Side-chain changes in a nanobody against a bacterial AP2/ERF domain-containing protein

A loop tryptophan marked the binding site on the target, a bacterial AP2/ERF domain-containing protein, alongside a helix bearing both hydrophobic and polar side chains. The binder was a 119-residue nanobody. All structures and binding effects were computed rather than measured, and may be mistaken.

Target sequence: MAYRLKYRTKDRSTDYFFSFEQKGREWRAYIEWQPSYNNRATDAHSTHRRSDGNRKYVCWNHPLKSLEEAKKVAALWADNTQKYIRTGQKF

Starting nanobody: QVQLVESGGGLVQPGGSLRLSCAASGFTLGNSDMYWVRQAPGKGPEWLSHMDVFGDTIKYTDSVKGRFTISRDNAKNTLYLQMNSLKPDDTAVYYCVAGYPFSPGKKYWGQGTQVTVSS

Predicted complex (target, then binder):
Amino acid sequence: MAYRLKYRTKDRSTDYFFSFEQKGREWRAYIEWQPSYNNRATDAHSTHRRSDGNRKYVCWNHPLKSLEEAKKVAALWADNTQKYIRTGQKF
Amino acid sequence: QVQLVESGGGLVQPGGSLRLSCAASGFTLGNSDMYWVRQAPGKGPEWLSHMDVFGDTIKYTDSVKGRFTISRDNAKNTLYLQMNSLKPDDTAVYYCVAGYPFSPGKKYWGQGTQVTVSS
Repeated sequence: MAYRLKYRTKDRSTDYFFSFEQKGREWRAYIEWQPSYNNRATDAHSTHRRSDGNRKYVCWNHPLKSLEEAKKVAALWADNTQKYIRTGQKF
Repeated sequence: QVQLVESGGGLVQPGGSLRLSCAASGFTLGNSDMYWVRQAPGKGPEWLSHMDVFGDTIKYTDSVKGRFTISRDNAKNTLYLQMNSLKPDDTAVYYCVAGYPFSPGKKYWGQGTQVTVSS
């Protein structure tokens, strides 16, 4: 079963769209829509995203053990990503 | 550049109070795990308190629990340590430490501030 989140960044500049899927004992926060990176680097290390075929999901420092944790991590990722897009500040 | 600058240290009598500040620049405190660490002369570092990136989990080591309080002000990008009921054993250099949630293992340390508890 998939769950969805529309997240307005803290700077109120844009919305990010996520879906959440349980893969075994872990959760993934798939990025369904985000703003363009424009001229910023888009590699996995700079953006903290992993690929699953044509989909990308948020890369975290440990497995996501619950839907609630995945939602918090997605929100944090969105705020950091928006700042990265706007300023170039890596996170 | 990432920088953490502690202040508020000094000489205080036993039973007294101090409030340490840690001003962050080059990054947003609300995006980090935050810690207070102290190192007394001739001893190894003691990890006193941890506030997770979400502010949901706050932990203290037993030696300061009930006397010290970690807090932050995201608008000022500043972390605090309120220290009450100070004892001579609290004499140490106190450091603010930031951890990167998306890049595990990376930590940034401040320069430290001296706290001396002495009659």

Numbering ran sequentially along each chain, without an antibody scheme. The site comprised target loop residues H48, C59, W60, N61 and F91 and target helix residues K72, V73, L76, W77 and N80. The nanobody approached it with N31 in CDR1, V53, F54 and D56 in CDR2, and P101, F102 and P104 in CDR3. Each mutant was made from, and compared with, the best design so far, called the parent. All changes were in the nanobody.

V53E+P101M replaced a CDR2 valine that rested against target L76 and a CDR3 proline that lay on target W60, its backbone hydrogen-bonded to target N61. Predicted binding was weaker. The mutant could not be placed reliably on the target. A charge beside leucine or a longer, more flexible residue at 101 could have been responsible.

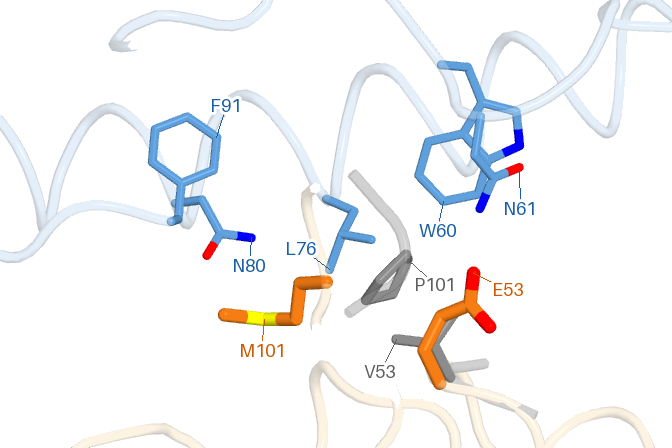
V53E+P101M overlaid on the parent's pose near target W60, N61 and L76, with old side chains gray, new ones orange and target residues blue. Here and below, any dashes link polar atoms that lie close in one sampled model; a bond that most other predictions lack is treated as absent in the text.

F102S+P104S altered two CDR3 residues: F102 sat among target H48, W60, L76, W77 and F91, and P104 leaned on target N61. This mutant was predicted to bind worse, and its binding mode was uncertain. Serine probably could not fill the aromatic ring's place, although the proline may also have mattered.

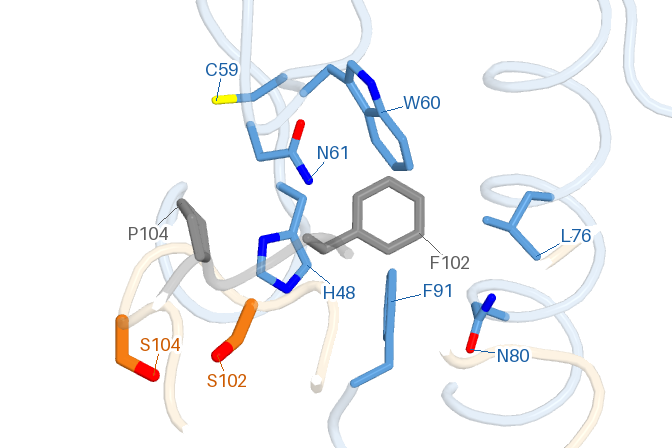
F102S+P104S overlaid on the parent's pose near target H48, W60, N61, L76 and F91.

L29I+Y100S changed a CDR1 and a CDR3 residue, neither in consistent contact with the target. Predicted affinity was higher, and the mutant became the parent. I29 stayed clear of the target and S100 only grazed target N61, so the contacts did not explain the gain.

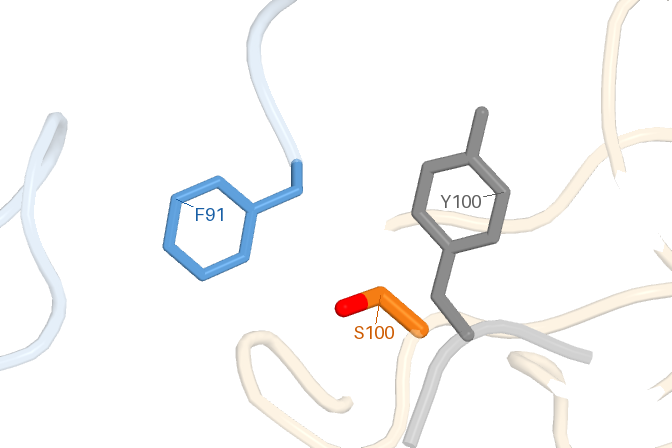
Y100S beside target F91.

F54M exchanged the CDR2 ring that lay against target W60, K72, V73 and L76. The change was expected to reduce affinity greatly, and no dependable pose emerged. Methionine is also hydrophobic, which suggested that this surface needed the breadth and rigidity of a ring.

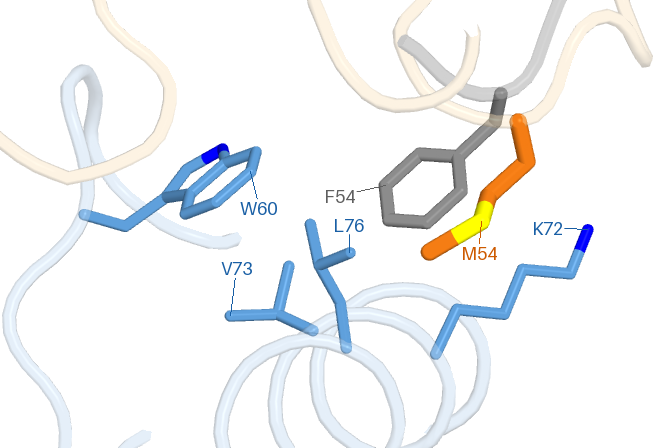
F54M with target W60, K72, V73 and L76.

V53D replaced the valine that now touched both target W60 and L76. Predicted binding was much weaker, with the nanobody's position left uncertain. Burying a carboxylate against nonpolar side chains costs hydration, a likely reason that also fitted the earlier mutant carrying E53.

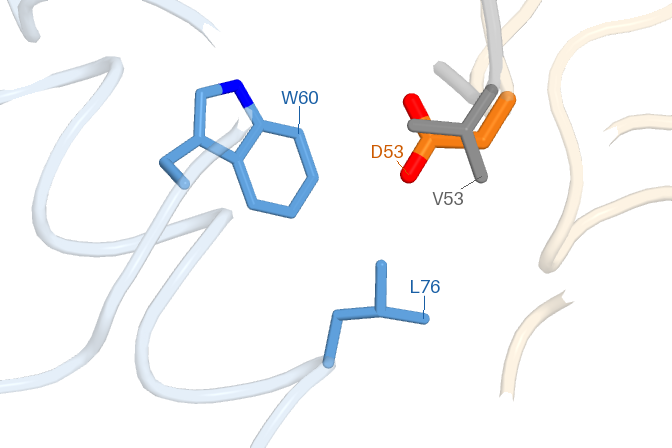
V53D overlaid on the parent's pose near target W60 and L76.

In D56N+F102T, the old aspartate formed a salt bridge with target K72, and the old phenylalanine occupied the pocket around target W60, W77 and F91. Predicted affinity was far lower, and the complex could not be modelled with confidence. The mutant lacked both a charge and a ring, so the cost of neutralizing D56 alone remained unknown.

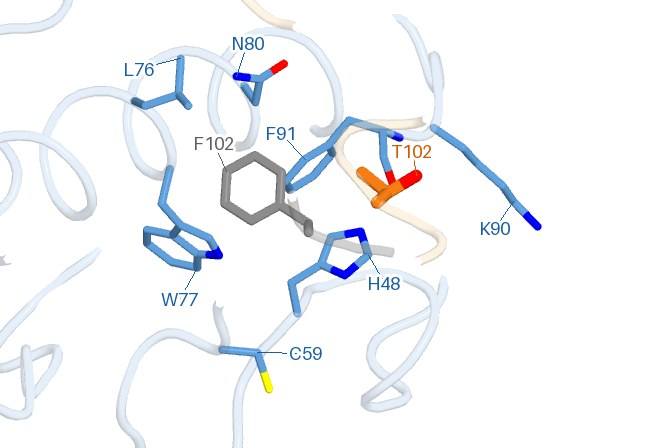
F102T overlaid on the parent's pose near target H48, L76, W77 and F91.

P101V replaced the proline that covered target W60 and made backbone hydrogen bonds to target N61. The mutant was predicted to bind better and was carried forward. V101 touched both target residues and kept the backbone-to-backbone bond with N61. The backbone of nanobody F102 gained a hydrogen bond to target H48, while nanobody V53 lost contact with target L76. Valine probably preserved a compact hydrophobic contact while freeing the loop from proline's constraint.

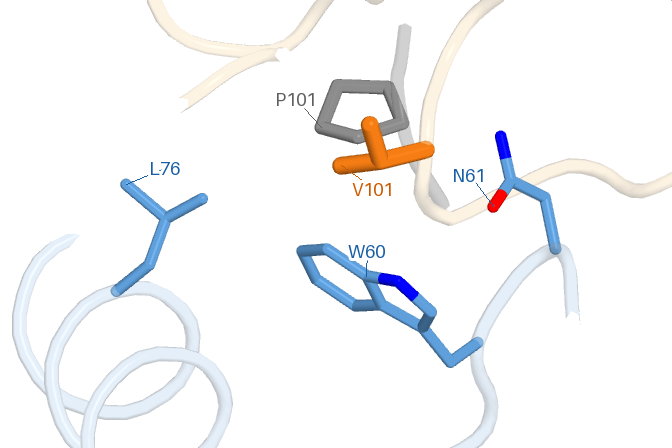
P101V with target W60, N61 and L76.

S100N+V101F enlarged two CDR3 neighbors, both bonded through their backbones to target N61, with V101 also resting on target W60. Predicted binding was much weaker. N100 kept its bond, but F101 lost its hold on N61 and lay against target W60, H62 and V73. The contact of nanobody V53 with target W60 disappeared, as did the bond from nanobody F102 to target H48. The bulky ring may have displaced the loop, though it was not tested alone.

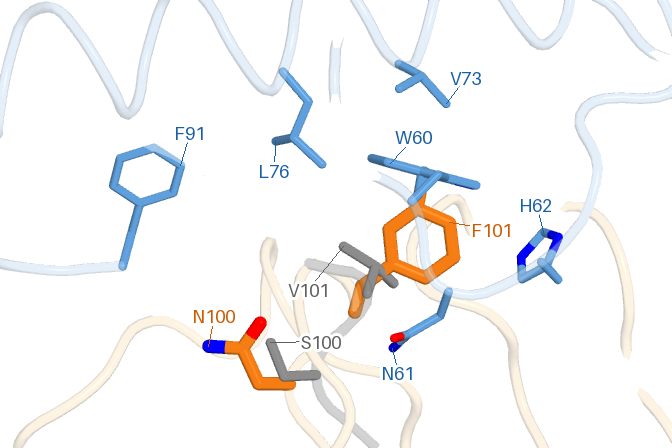
S100N+V101F with target W60, N61, H62 and V73.

T28S+S100Y changed a CDR1 threonine with no regular target contact and the serine whose backbone bonded to target N61. The pair was expected to enhance affinity and became the parent. S28 remained off the interface. Y100 kept the N61 bond, lay against target H48 and F91, and hydrogen-bonded to H48 and the F91 backbone. Nanobody V101 lost its packing against target N61, and nanobody F102 its bond to target H48. The same tyrosine had made no lasting contact in the starting design, so the intervening changes, perhaps P101V, may have brought it within reach.

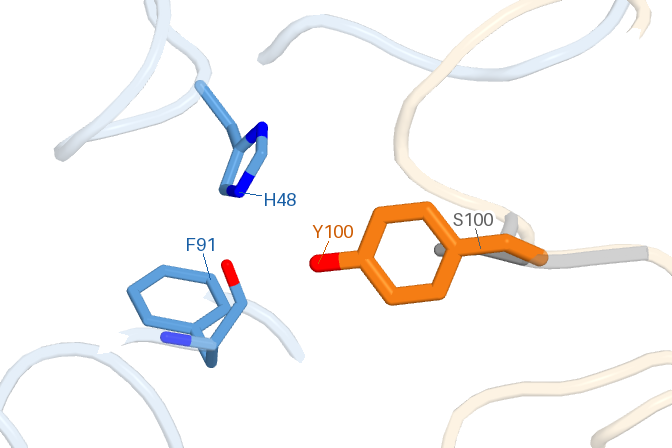
S100Y with target H48 and F91.

S103G+P104F replaced a CDR3 serine that brushed target N61 and the proline that lay against it. Predicted affinity was lower. G103 only skimmed target W60 and N61, and F104 found no consistent partner. Nanobody F102 regained its bond to target H48, but nanobody Y100 lost hold of that histidine, and a bond from nanobody D33 to target N61 disappeared. Adding glycine while removing proline may have loosened the loop.

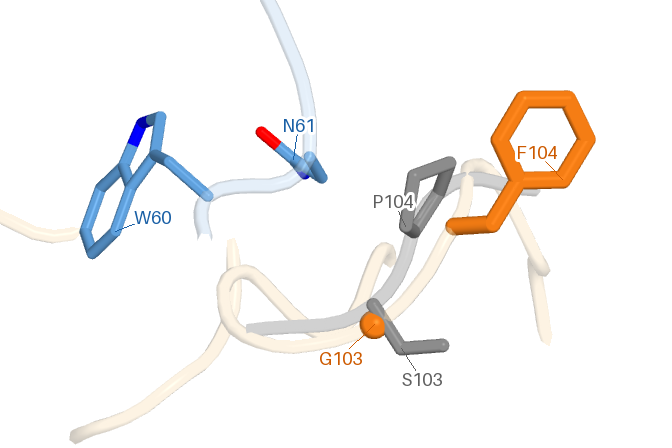
S103G+P104F with target W60 and N61.

S32Y+D52N+G99N made one change in each CDR. Nanobody S32 and D52 had no sustained target contact, and G99 only grazed target N61. Predicted binding was stronger, and all three changes were kept. The new residues were no more engaged than the old. Nanobody V53 regained target L76, while nanobody D33 and P104 lost their contacts with target N61. An indirect effect on loop shape was plausible, but no single change could be credited.

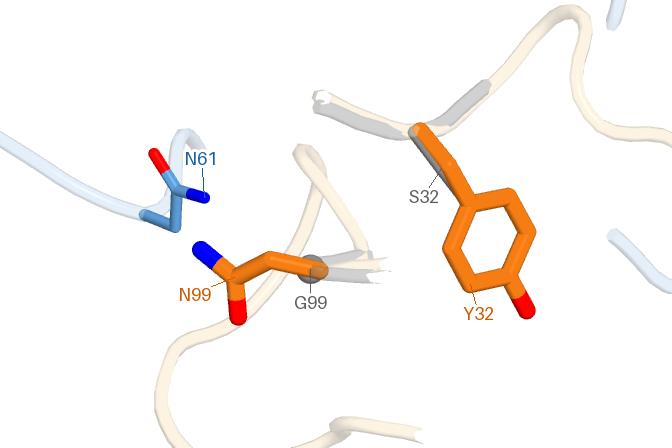
G99N and S32Y near target N61.

F102S removed the ring enclosed by target H48, W60, L76, W77 and F91. The mutant was predicted to bind far worse. S102 reached only H48, and renewed contact between nanobody P104 and target N61 did not compensate. Made alone, this change pointed to an emptied pocket as a likely problem in the earlier S102 and T102 mutants too.

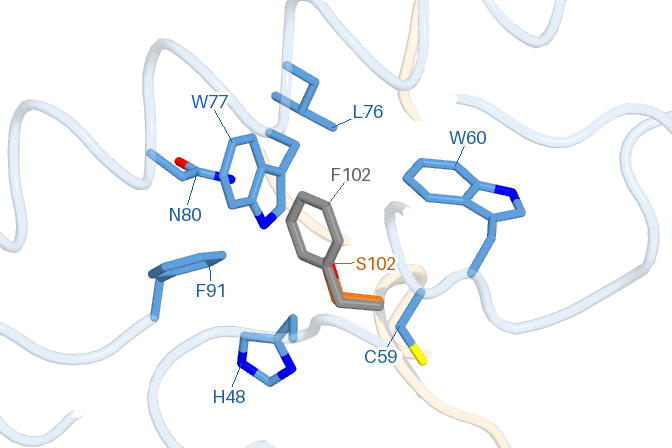
F102S with target H48, W60, L76, W77 and F91.

F102Y added a hydroxyl to the ring in that same pocket. Predicted affinity was lower. Y102 kept target H48, W60 and F91 and hydrogen-bonded to target N80, but no longer reached target L76 or W77. Nanobody P104 again met target N61. The hydroxyl probably shifted the ring away from the hydrophobic helix residues, at a cost the new bond did not repay.

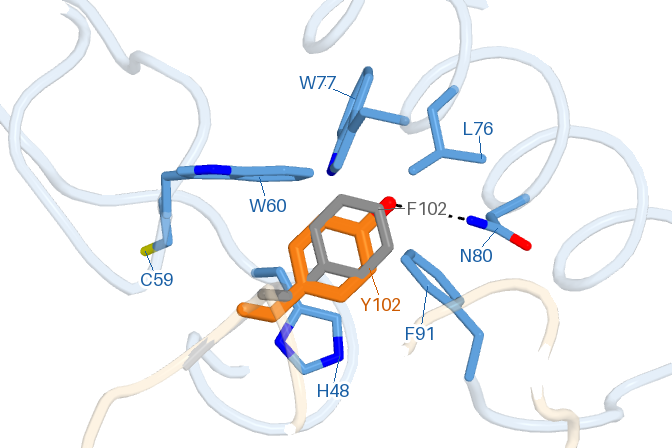
F102Y with target H48, W60, L76, W77, N80 and F91.

Y100T+S103A replaced the tyrosine engaging target H48 and F91 and the serine lightly touching target N61. These changes were expected to reduce affinity sharply. T100 retained only the backbone bond to N61. A103 lay against target C59 and N61 and made backbone hydrogen bonds to target H48 and C59, while nanobody F102 and P104 reached target V58 and H45, respectively. The loop appeared to have rearranged without making up for the missing tyrosine.

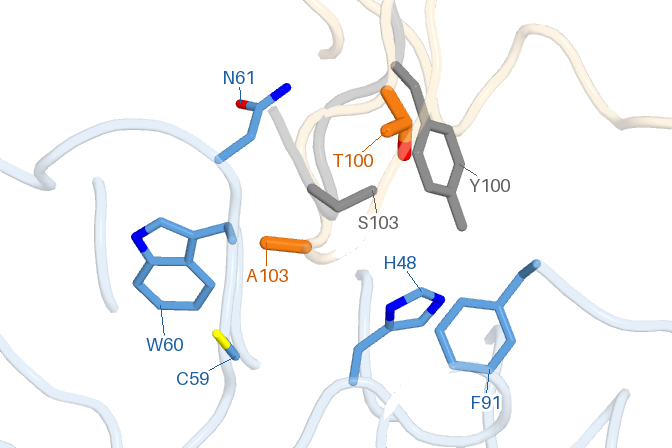
Y100T+S103A with target H48, C59, W60, N61 and F91.

Y100P+V101L+S103D changed the same tyrosine and serine, together with the valine on target W60. Predicted binding was much weaker. L101 preserved the valine's contacts and D103 only brushed target H45 and H48. P100 kept the backbone bond to target N61 but lost target H48 and F91. Loss of the tyrosine was again a likely cause, although the other changes could have contributed.

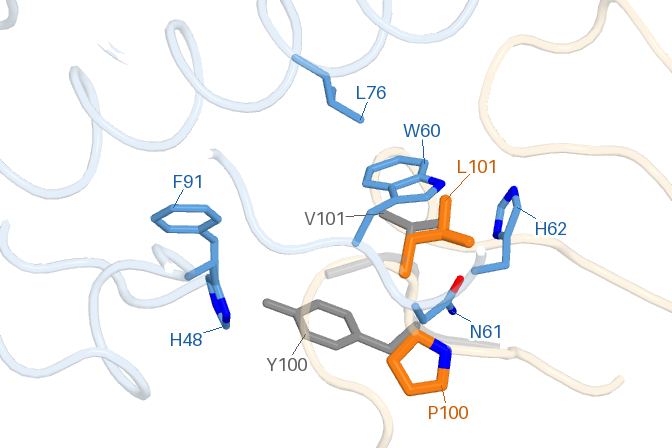
Y100P and V101L with target H48, W60, N61 and F91.

F102I+S103Q exchanged the pocket phenylalanine and the adjacent serine at the edge of target N61. Predicted affinity was far lower. I102 touched target H48 and F91 and formed a backbone bond with target W60, but missed target L76 and W77. Q103 made only glancing contacts. Nanobody P104 regained target N61, whereas nanobody V53 left target L76 and nanobody Y100 no longer lay against target H48 or F91. A branched aliphatic side chain seemed unable to substitute for the flat ring.

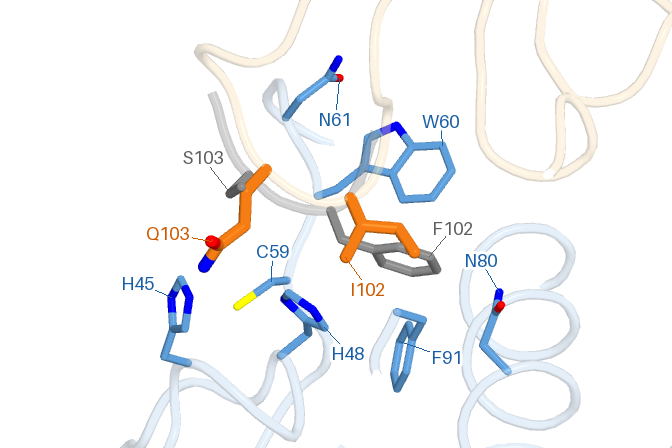
F102I+S103Q with target H48, W60, N61 and F91.

N31Q+S103Y lengthened the CDR1 asparagine hydrogen-bonded to target N80 and enlarged the serine that brushed target N61. The mutant was predicted to bind worse. Q31 kept the bond and added packing against N80. Y103 lay against target C59 and made backbone hydrogen bonds to target H48 and C59. These added contacts did not account for the decline.

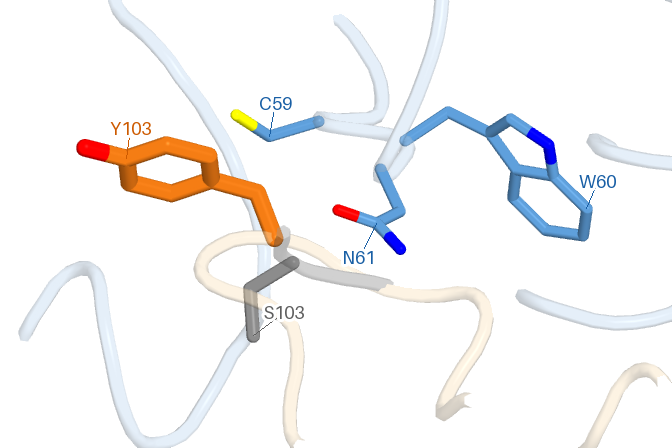
S103Y with target C59, W60 and N61.

The best design was therefore the parent established by S32Y+D52N+G99N. Relative to the start it carried T28S+L29I+S32Y+D52N+G99N+P101V, with position 100 restored to tyrosine. Its predicted binding was much stronger than that of the starting nanobody, and its interface was modelled with confidence.

Final nanobody: QVQLVESGGGLVQPGGSLRLSCAASGFSIGNYDMYWVRQAPGKGPEWLSHMNVFGDTIKYTDSVKGRFTISRDNAKNTLYLQMNSLKPDDTAVYYCVANYVFSPGKKYWGQGTQVTVSS

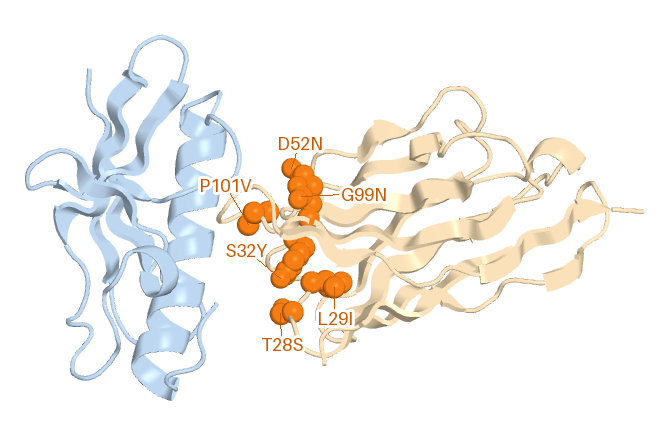
The final complex, with the target pale blue, the nanobody pale orange and side chains that differ from the start as orange spheres.

The predictions favored a hydrophobic core around target W60. Nanobody position 102 called for phenylalanine, spanning target H48, W60, L76, W77 and F91, and position 54 for a ring against target W60, K72, V73 and L76. Valine suited positions 53 and 101, the latter pairing its backbone with target N61. In the final loop, tyrosine at 100 supplied both packing and hydrogen bonds to target H48 and F91. At the rim, nanobody N31 bonded to target N80 and nanobody D56 paired with target K72, though neither was changed alone.

The predictions argued against an acid at nanobody position 53, methionine at 54, and small, aliphatic or hydroxyl-bearing residues at 102. On evidence from combined changes only, they also disfavored a bulky ring at 101, removing Y100 once it was engaged, and replacing S103 or P104. Extra hydrogen bonds were not favored when they came at the expense of aromatic packing.